Student: The target is a sortase family protein from Gordonia: MATEAAAPVELTARGGRAHVDPVATDAGGALIPPTSVARLGWWVDSALPGSGRGTVVITGHIDDSTQGTGFAARFAGMRPGERVTVTTAGGGPVDYRITRVDETDKASGEGSGGLPVAELNRQDGVETLALVTCGGPFIGPPLGYRDNIIAWATRA

The starting minibinder is: MKIDREYLRMGLAGFREIMTEEQFEENLDILEKYTDEERRVVIIVGQEMLKDGRSFDFFFYLRK

Folding the sequences together gives this model.
């Protein structure tokens, strides 16, 4: 009975903290982070931090032309072994360690901007944290940045 | 539909004024490779973000 699984409310990593808001896919299936680059979004259909299973998906904007650099800009530079802490609505910290960081080109022929949709939707297996943002060169709307970045972590 | 690029160019016209011609053509090149449904989602969400003045830094689809 260590930590009860609950929605995340804050994430701490790389010397910074960010509020985490719930986010849902829109009617077309797109997941969009909160408008503020200082905030992150937890995909409400993804797994709960602390549940012991599934993929917890947290997203954020890498930057914005008027707001500047976002919290998620940290994701690309994370390295295996780095600690990430998610504070939940249940009050407990849930600790993770980065295992790898992937960068995929939106031009890949696999759909979904090259994202591993099945793994991001996974509800069973080892509890995993996926920190998702953009990367690579900015190529303008509607695609924005050319790549997606996922920093992966498992329970510490 | 067999004519993808000119039709796609028309669908992206609203974004053209806020990017370089090189950026516009790169979006076309990439989106030509998508399915019709993926292109529709990207364009619709992009139009919504344009109306809201929101960032175009991050976009992906998670729906099966």

Tutor: Every structure and outcome here is computed, and none is measured.

Student: What do L12I, E48R and R63K do to the binder?

Tutor: Leu12 rests on target Pro142, Arg63 grazes target Gly29, and Glu48 has no lasting partner. The predicted effect is strongly negative. No reliable complex emerges, so contacts cannot explain why.

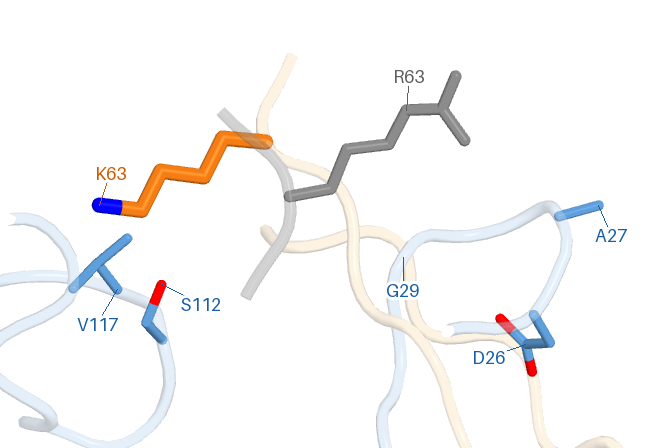
R63K overlaid on the earlier pose near target Gly29, with the old side chain gray, the new one orange and target residues blue. In every panel, a dashed line is a polar contact in that particular model; a bond that most other predictions lack is treated as absent in the text.

Student: What about I44R, F56H and F58N?

Tutor: Ile44 makes no stable contact, Phe56 touches target Pro141, and Phe58 meets target Pro33, Thr133 and Cys134. This design is predicted to bind more tightly and becomes the template for further changes. Arg44 forms a salt bridge with target Asp26, Asn58 hydrogen-bonds to the target's Gly60 backbone, and His56 has no settled partner. The new polar pairs may help, but neither is isolated.

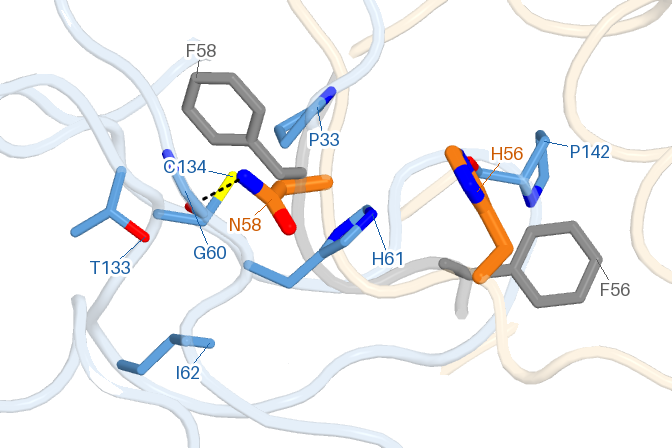
F58N and F56H with target Gly60, His61 and Cys134.

Student: And V42A, in the third helix?

Tutor: Val42 sits against target Pro142 and Leu143. Predicted binding is weaker. Alanine hardly reaches either, probably leaving this hydrophobic patch poorly covered.

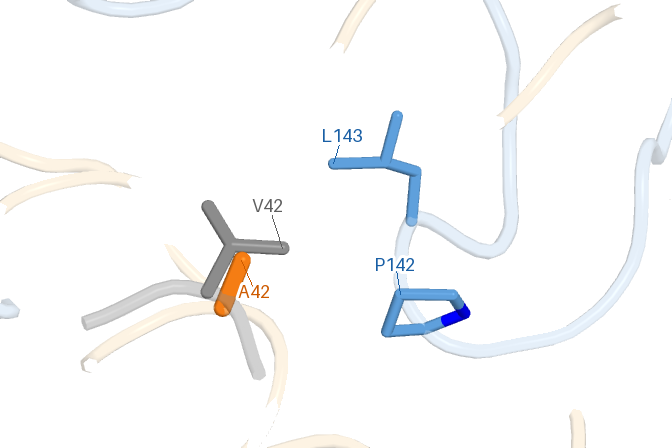
V42A beside target Pro142 and Leu143.

Student: How does S55H fare?

Tutor: Ser55, in the binder's tail, brushes target Asp64 and Ser65. The predicted effect is neutral, so serine stays. Histidine reaches target Phe138 without evident benefit.

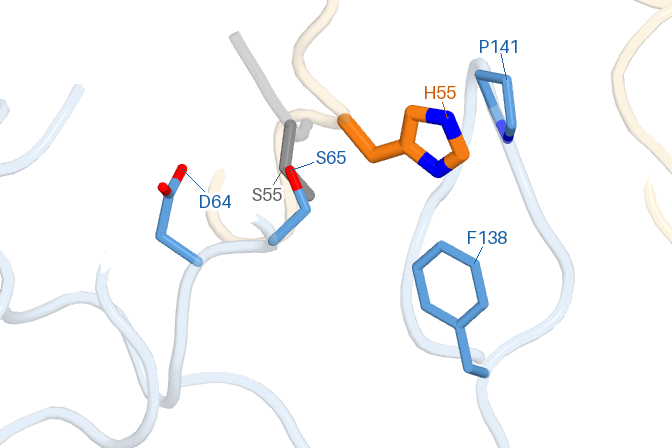
S55H with target Asp64, Ser65 and Phe138.

Student: What happens with N27Q?

Tutor: Asn27, in the second helix, hydrogen-bonds to the target backbone at Ile139, Gly140 and Leu143. The design is predicted to bind far more weakly. Glutamine keeps those bonds, but binder Ile18, Met19 and Gln23 lose contacts with the same loop. Its extra length may push them away.

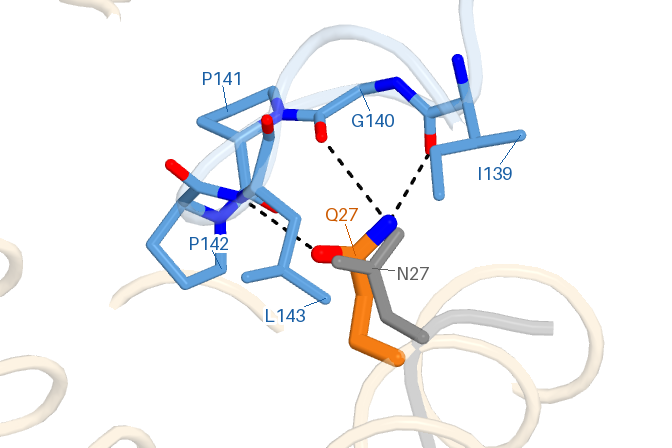
N27Q at the target loop from Ile139 to Leu143.

Student: And N27Y?

Tutor: This replaces the same backbone-binding asparagine, and the predicted effect is again strongly negative. The binder finds no convincing placement; a bulky ring probably cannot substitute for the small amide.

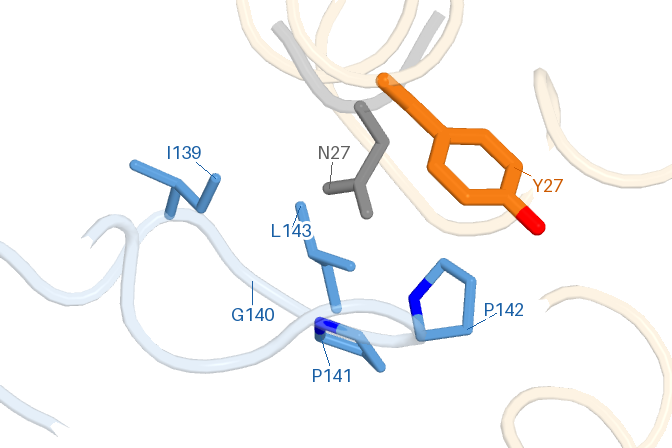
N27Y with target Ile139, Gly140 and Leu143.

Student: What of F15Y, L31Q and F59H?

Tutor: Binder Phe15 covers target Pro141 and Pro142, binder Leu31 touches target Leu143, and Phe59 meets target Ala30. Predicted binding is much weaker. Tyr15 and His59 keep those partners and Gln31 bonds to the target's Pro141 backbone, but the binder shifts, losing contacts from its Leu12, Ile18 and Met19. Added polarity may disrupt hydrophobic packing, though no single change can be blamed.

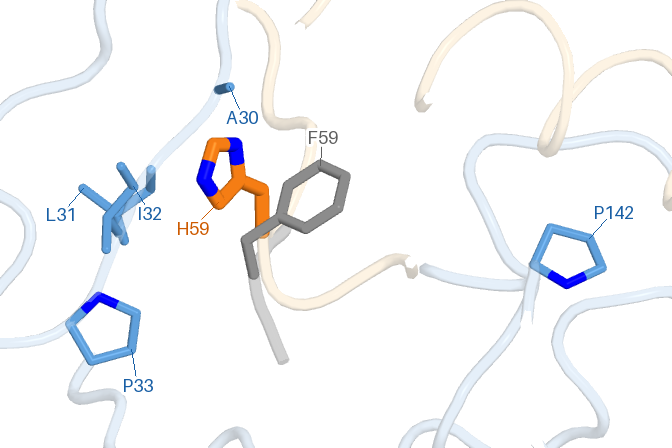
F59H near target Ala30 and Ile32.

Student: What does D57N do?

Tutor: Asp57 hydrogen-bonds to target His61. Predicted binding is about unchanged, and the template stands. Asparagine loses that bond and only skims target Cys134, suggesting the aspartate contributes little overall.

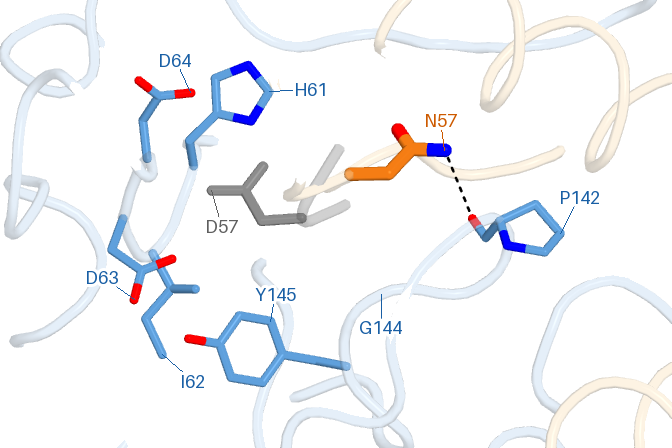
D57N with target His61 and Asp64.

Student: How about Y34W, L62I and R63K?

Tutor: Tyr34 touches target Gly113 and Leu143, Leu62 lies against target Leu31 and Trp43, and Arg63 grazes target Val117. The predicted effect is neutral, so none is kept. Trp34 adds target Lys106, Ile62 adds target Leu120, and the backbones of Ile62 and Lys63 bond to target Asn121. Losses at binder Ile18, Lys33 and Val42 may offset these gains.

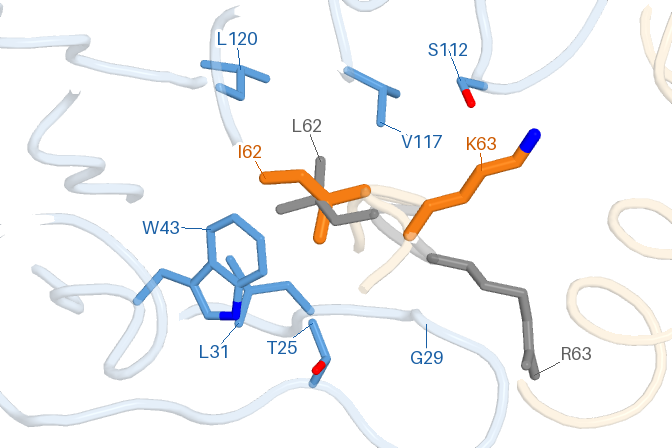
L62I and R63K among target Gly29, Leu31, Trp43 and Leu120.

Student: And E38L, F60N and R63M?

Tutor: Glu38 bonds to the target's Ser112 backbone, Phe60 nestles among target Pro33, Thr59, Leu115 and Val132, and Arg63 skims target Val117. Predicted binding falls sharply, with no dependable complex. A small polar residue in Phe60's largely hydrophobic pocket is one plausible cause.

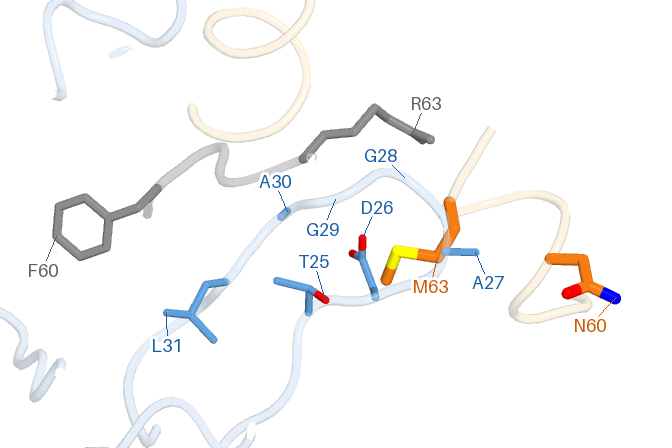
F60N and R63M overlaid on the earlier pose near target Gly29, Ala30 and Leu31.

Student: What about D57Q?

Tutor: Asp57 has its bond to target His61. The predicted effect is positive, making this the template. Gln57 bonds to target His61, Asp64 and the Thr35 backbone, while binder Arg54 also gains Thr35. Since asparagine brings no gain, reach probably matters beyond simply removing the charge.

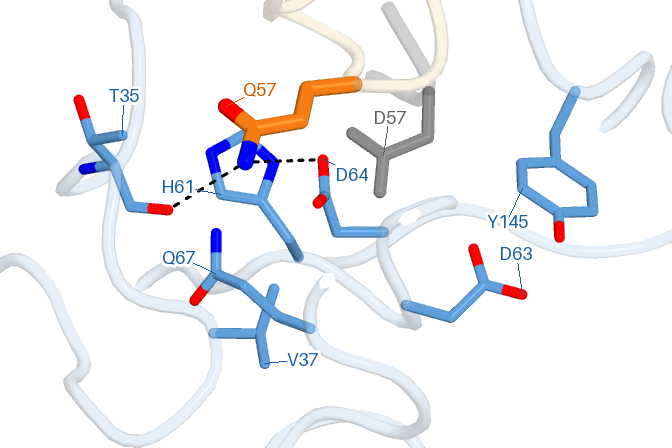
D57Q with target Thr35, His61 and Asp64.

Student: What comes of K33E, V45K and Q57H?

Tutor: Lys33 bonds to the target's Ala107 backbone, Val45 touches target Ile32, and Gln57 holds the network just described. This design is predicted to bind much more weakly. Lys45 gains a salt bridge to target Asp26, but Glu33 and His57 lose their predecessors' hydrogen bonds, which may outweigh it.

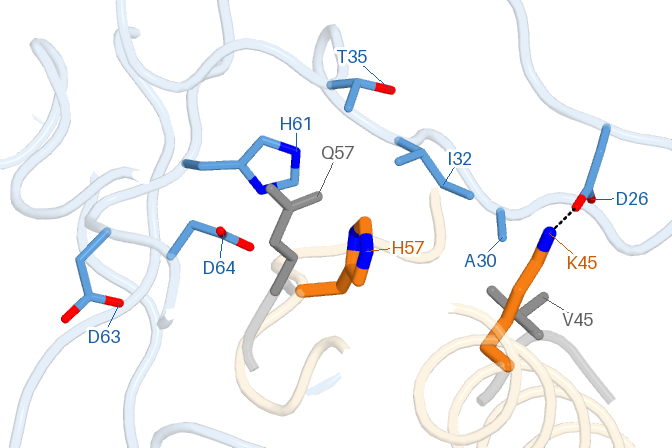
Q57H and V45K with target Asp26, Ile32 and His61.

Student: And E26W, N27F and V45R?

Tutor: Binder Glu26 leans on target Ile139, Asn27 bonds to that loop's backbone, and Val45 meets target Ile32. The predicted effect is strongly negative, leaving no trustworthy placement. Losing Asn27 could suffice, given the single changes there.

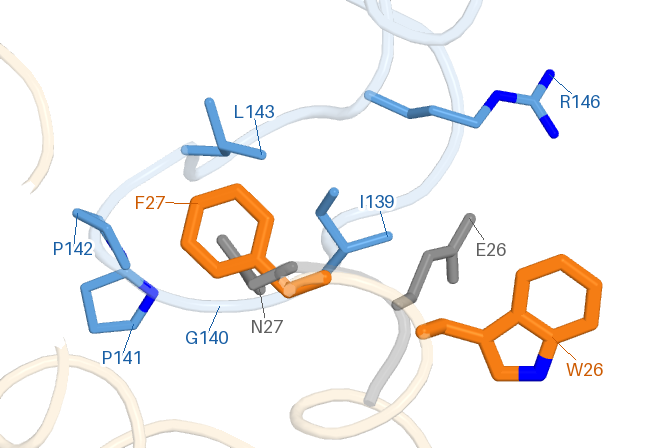
N27F and E26W overlaid on the earlier pose beside target Ile139 through Leu143.

Student: How does Y34M fare?

Tutor: Tyr34, in a binder loop, lies against target Gly111 and Leu143. Binding is predicted to weaken. Methionine keeps only a glancing contact with Leu143, so a broad ring seems to fill this space better.

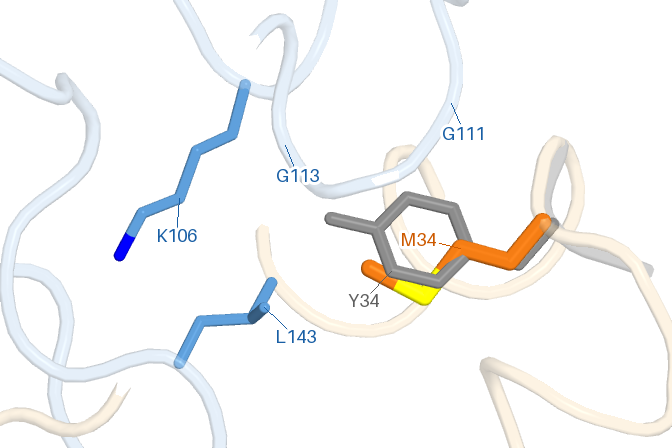
Y34M near target Gly111 and Leu143.

Student: What about L12M, Y34K and F60I?

Tutor: Leu12 touches target Pro142, Tyr34 covers target Gly111 and Leu143, and Phe60 fills its pocket. The predicted effect is negative. Met12 keeps its partner, Lys34 trades packing for bonds to the target backbone at Lys106 and Ser108, and Ile60 loses target Pro33, Thr59, Thr133 and Asn148. Either missing ring could be responsible.

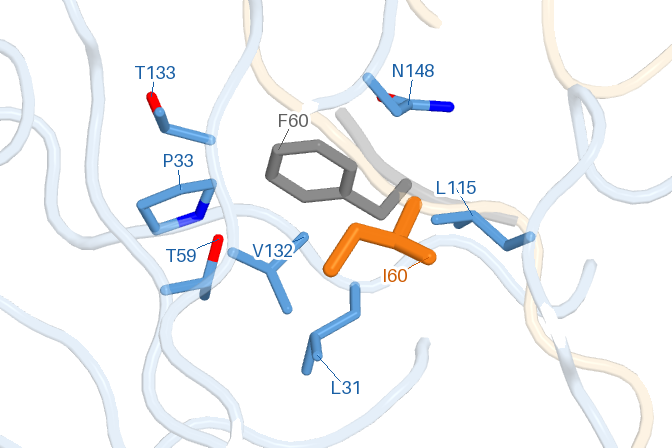
F60I among target Leu31, Leu115 and Val132.

Student: And I30T, F60Y and R63I?

Tutor: Ile30 contacts target Lys106, Ala107 and Leu143, Phe60 occupies the pocket, and Arg63 pairs backbones with target Gly29. Predicted binding is far weaker, and the placement uncertain. Threonine may cover too little, or the pocket may reject tyrosine's hydroxyl; the changes cannot be separated.

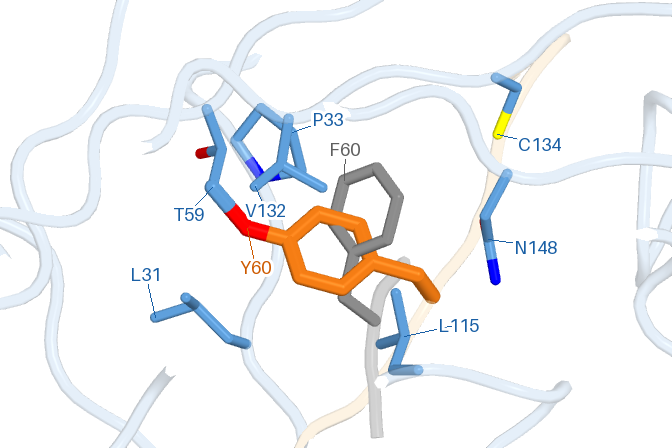
F60Y with target Pro33, Thr59, Val132 and Asn148.

Student: What do I18L, M49L and L62I do?

Tutor: Ile18 touches target Pro141, Met49 meets target Ile32, and Leu62 contacts target Thr25, Leu31 and Trp43. The design is predicted to bind more tightly and becomes the template. Both new leucines keep those partners, while Ile62 gives up Thr25 for target Leu120 and a backbone bond to target Asn121. A better hydrophobic fit is plausible, but L62I also appears in a neutral design and cannot take sole credit.

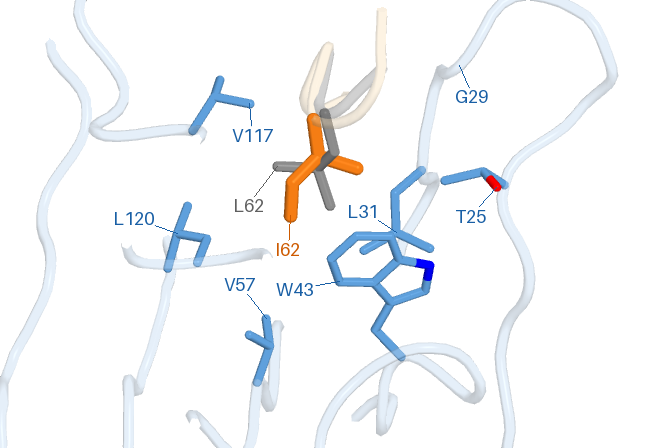
L62I among target Leu31, Trp43 and Leu120.

Student: Which design is best overall?

Tutor: This one, predicted to bind far more tightly than the start. It carries I18L, I44R, M49L, F56H, D57Q, F58N and L62I: MKIDREYLRMGLAGFRELMTEEQFEENLDILEKYTDEERRVVIRVGQELLKDGRSHQNFFYIRK

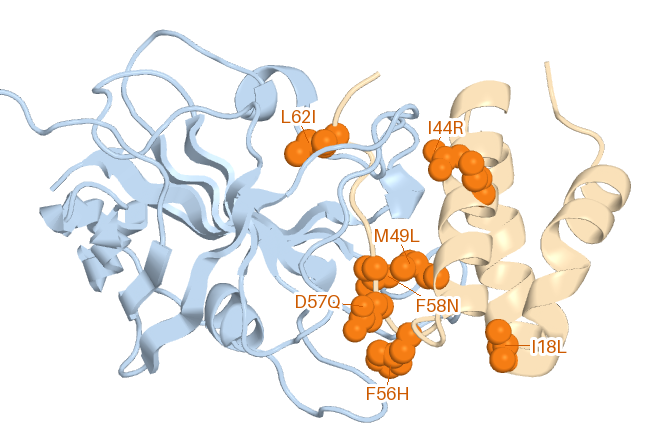
The final complex, target pale blue and binder pale orange, with side chains differing from the start as orange spheres.

Student: What does this target want from a binder?

Tutor: The predictions favor gripping the target's Ile139 to Leu143 loop with the short amide of binder Asn27, surrounded by hydrophobic side chains at 12, 15, 18, 30, 31 and 42, with an aromatic ring at 34. In the binder's tail, they favor glutamine at 57, long enough to link target Thr35, His61 and Asp64. Less certainly, because the changes come in groups, they favor phenylalanine at 60, a branched hydrophobic residue at 62, asparagine at 58, and arginine at 44 facing target Asp26.

They argue against enlarging binder Asn27, shrinking Val42, removing the ring at 34 or replacing Phe60, and against gaining a polar contact at the cost of established packing or hydrogen bonds.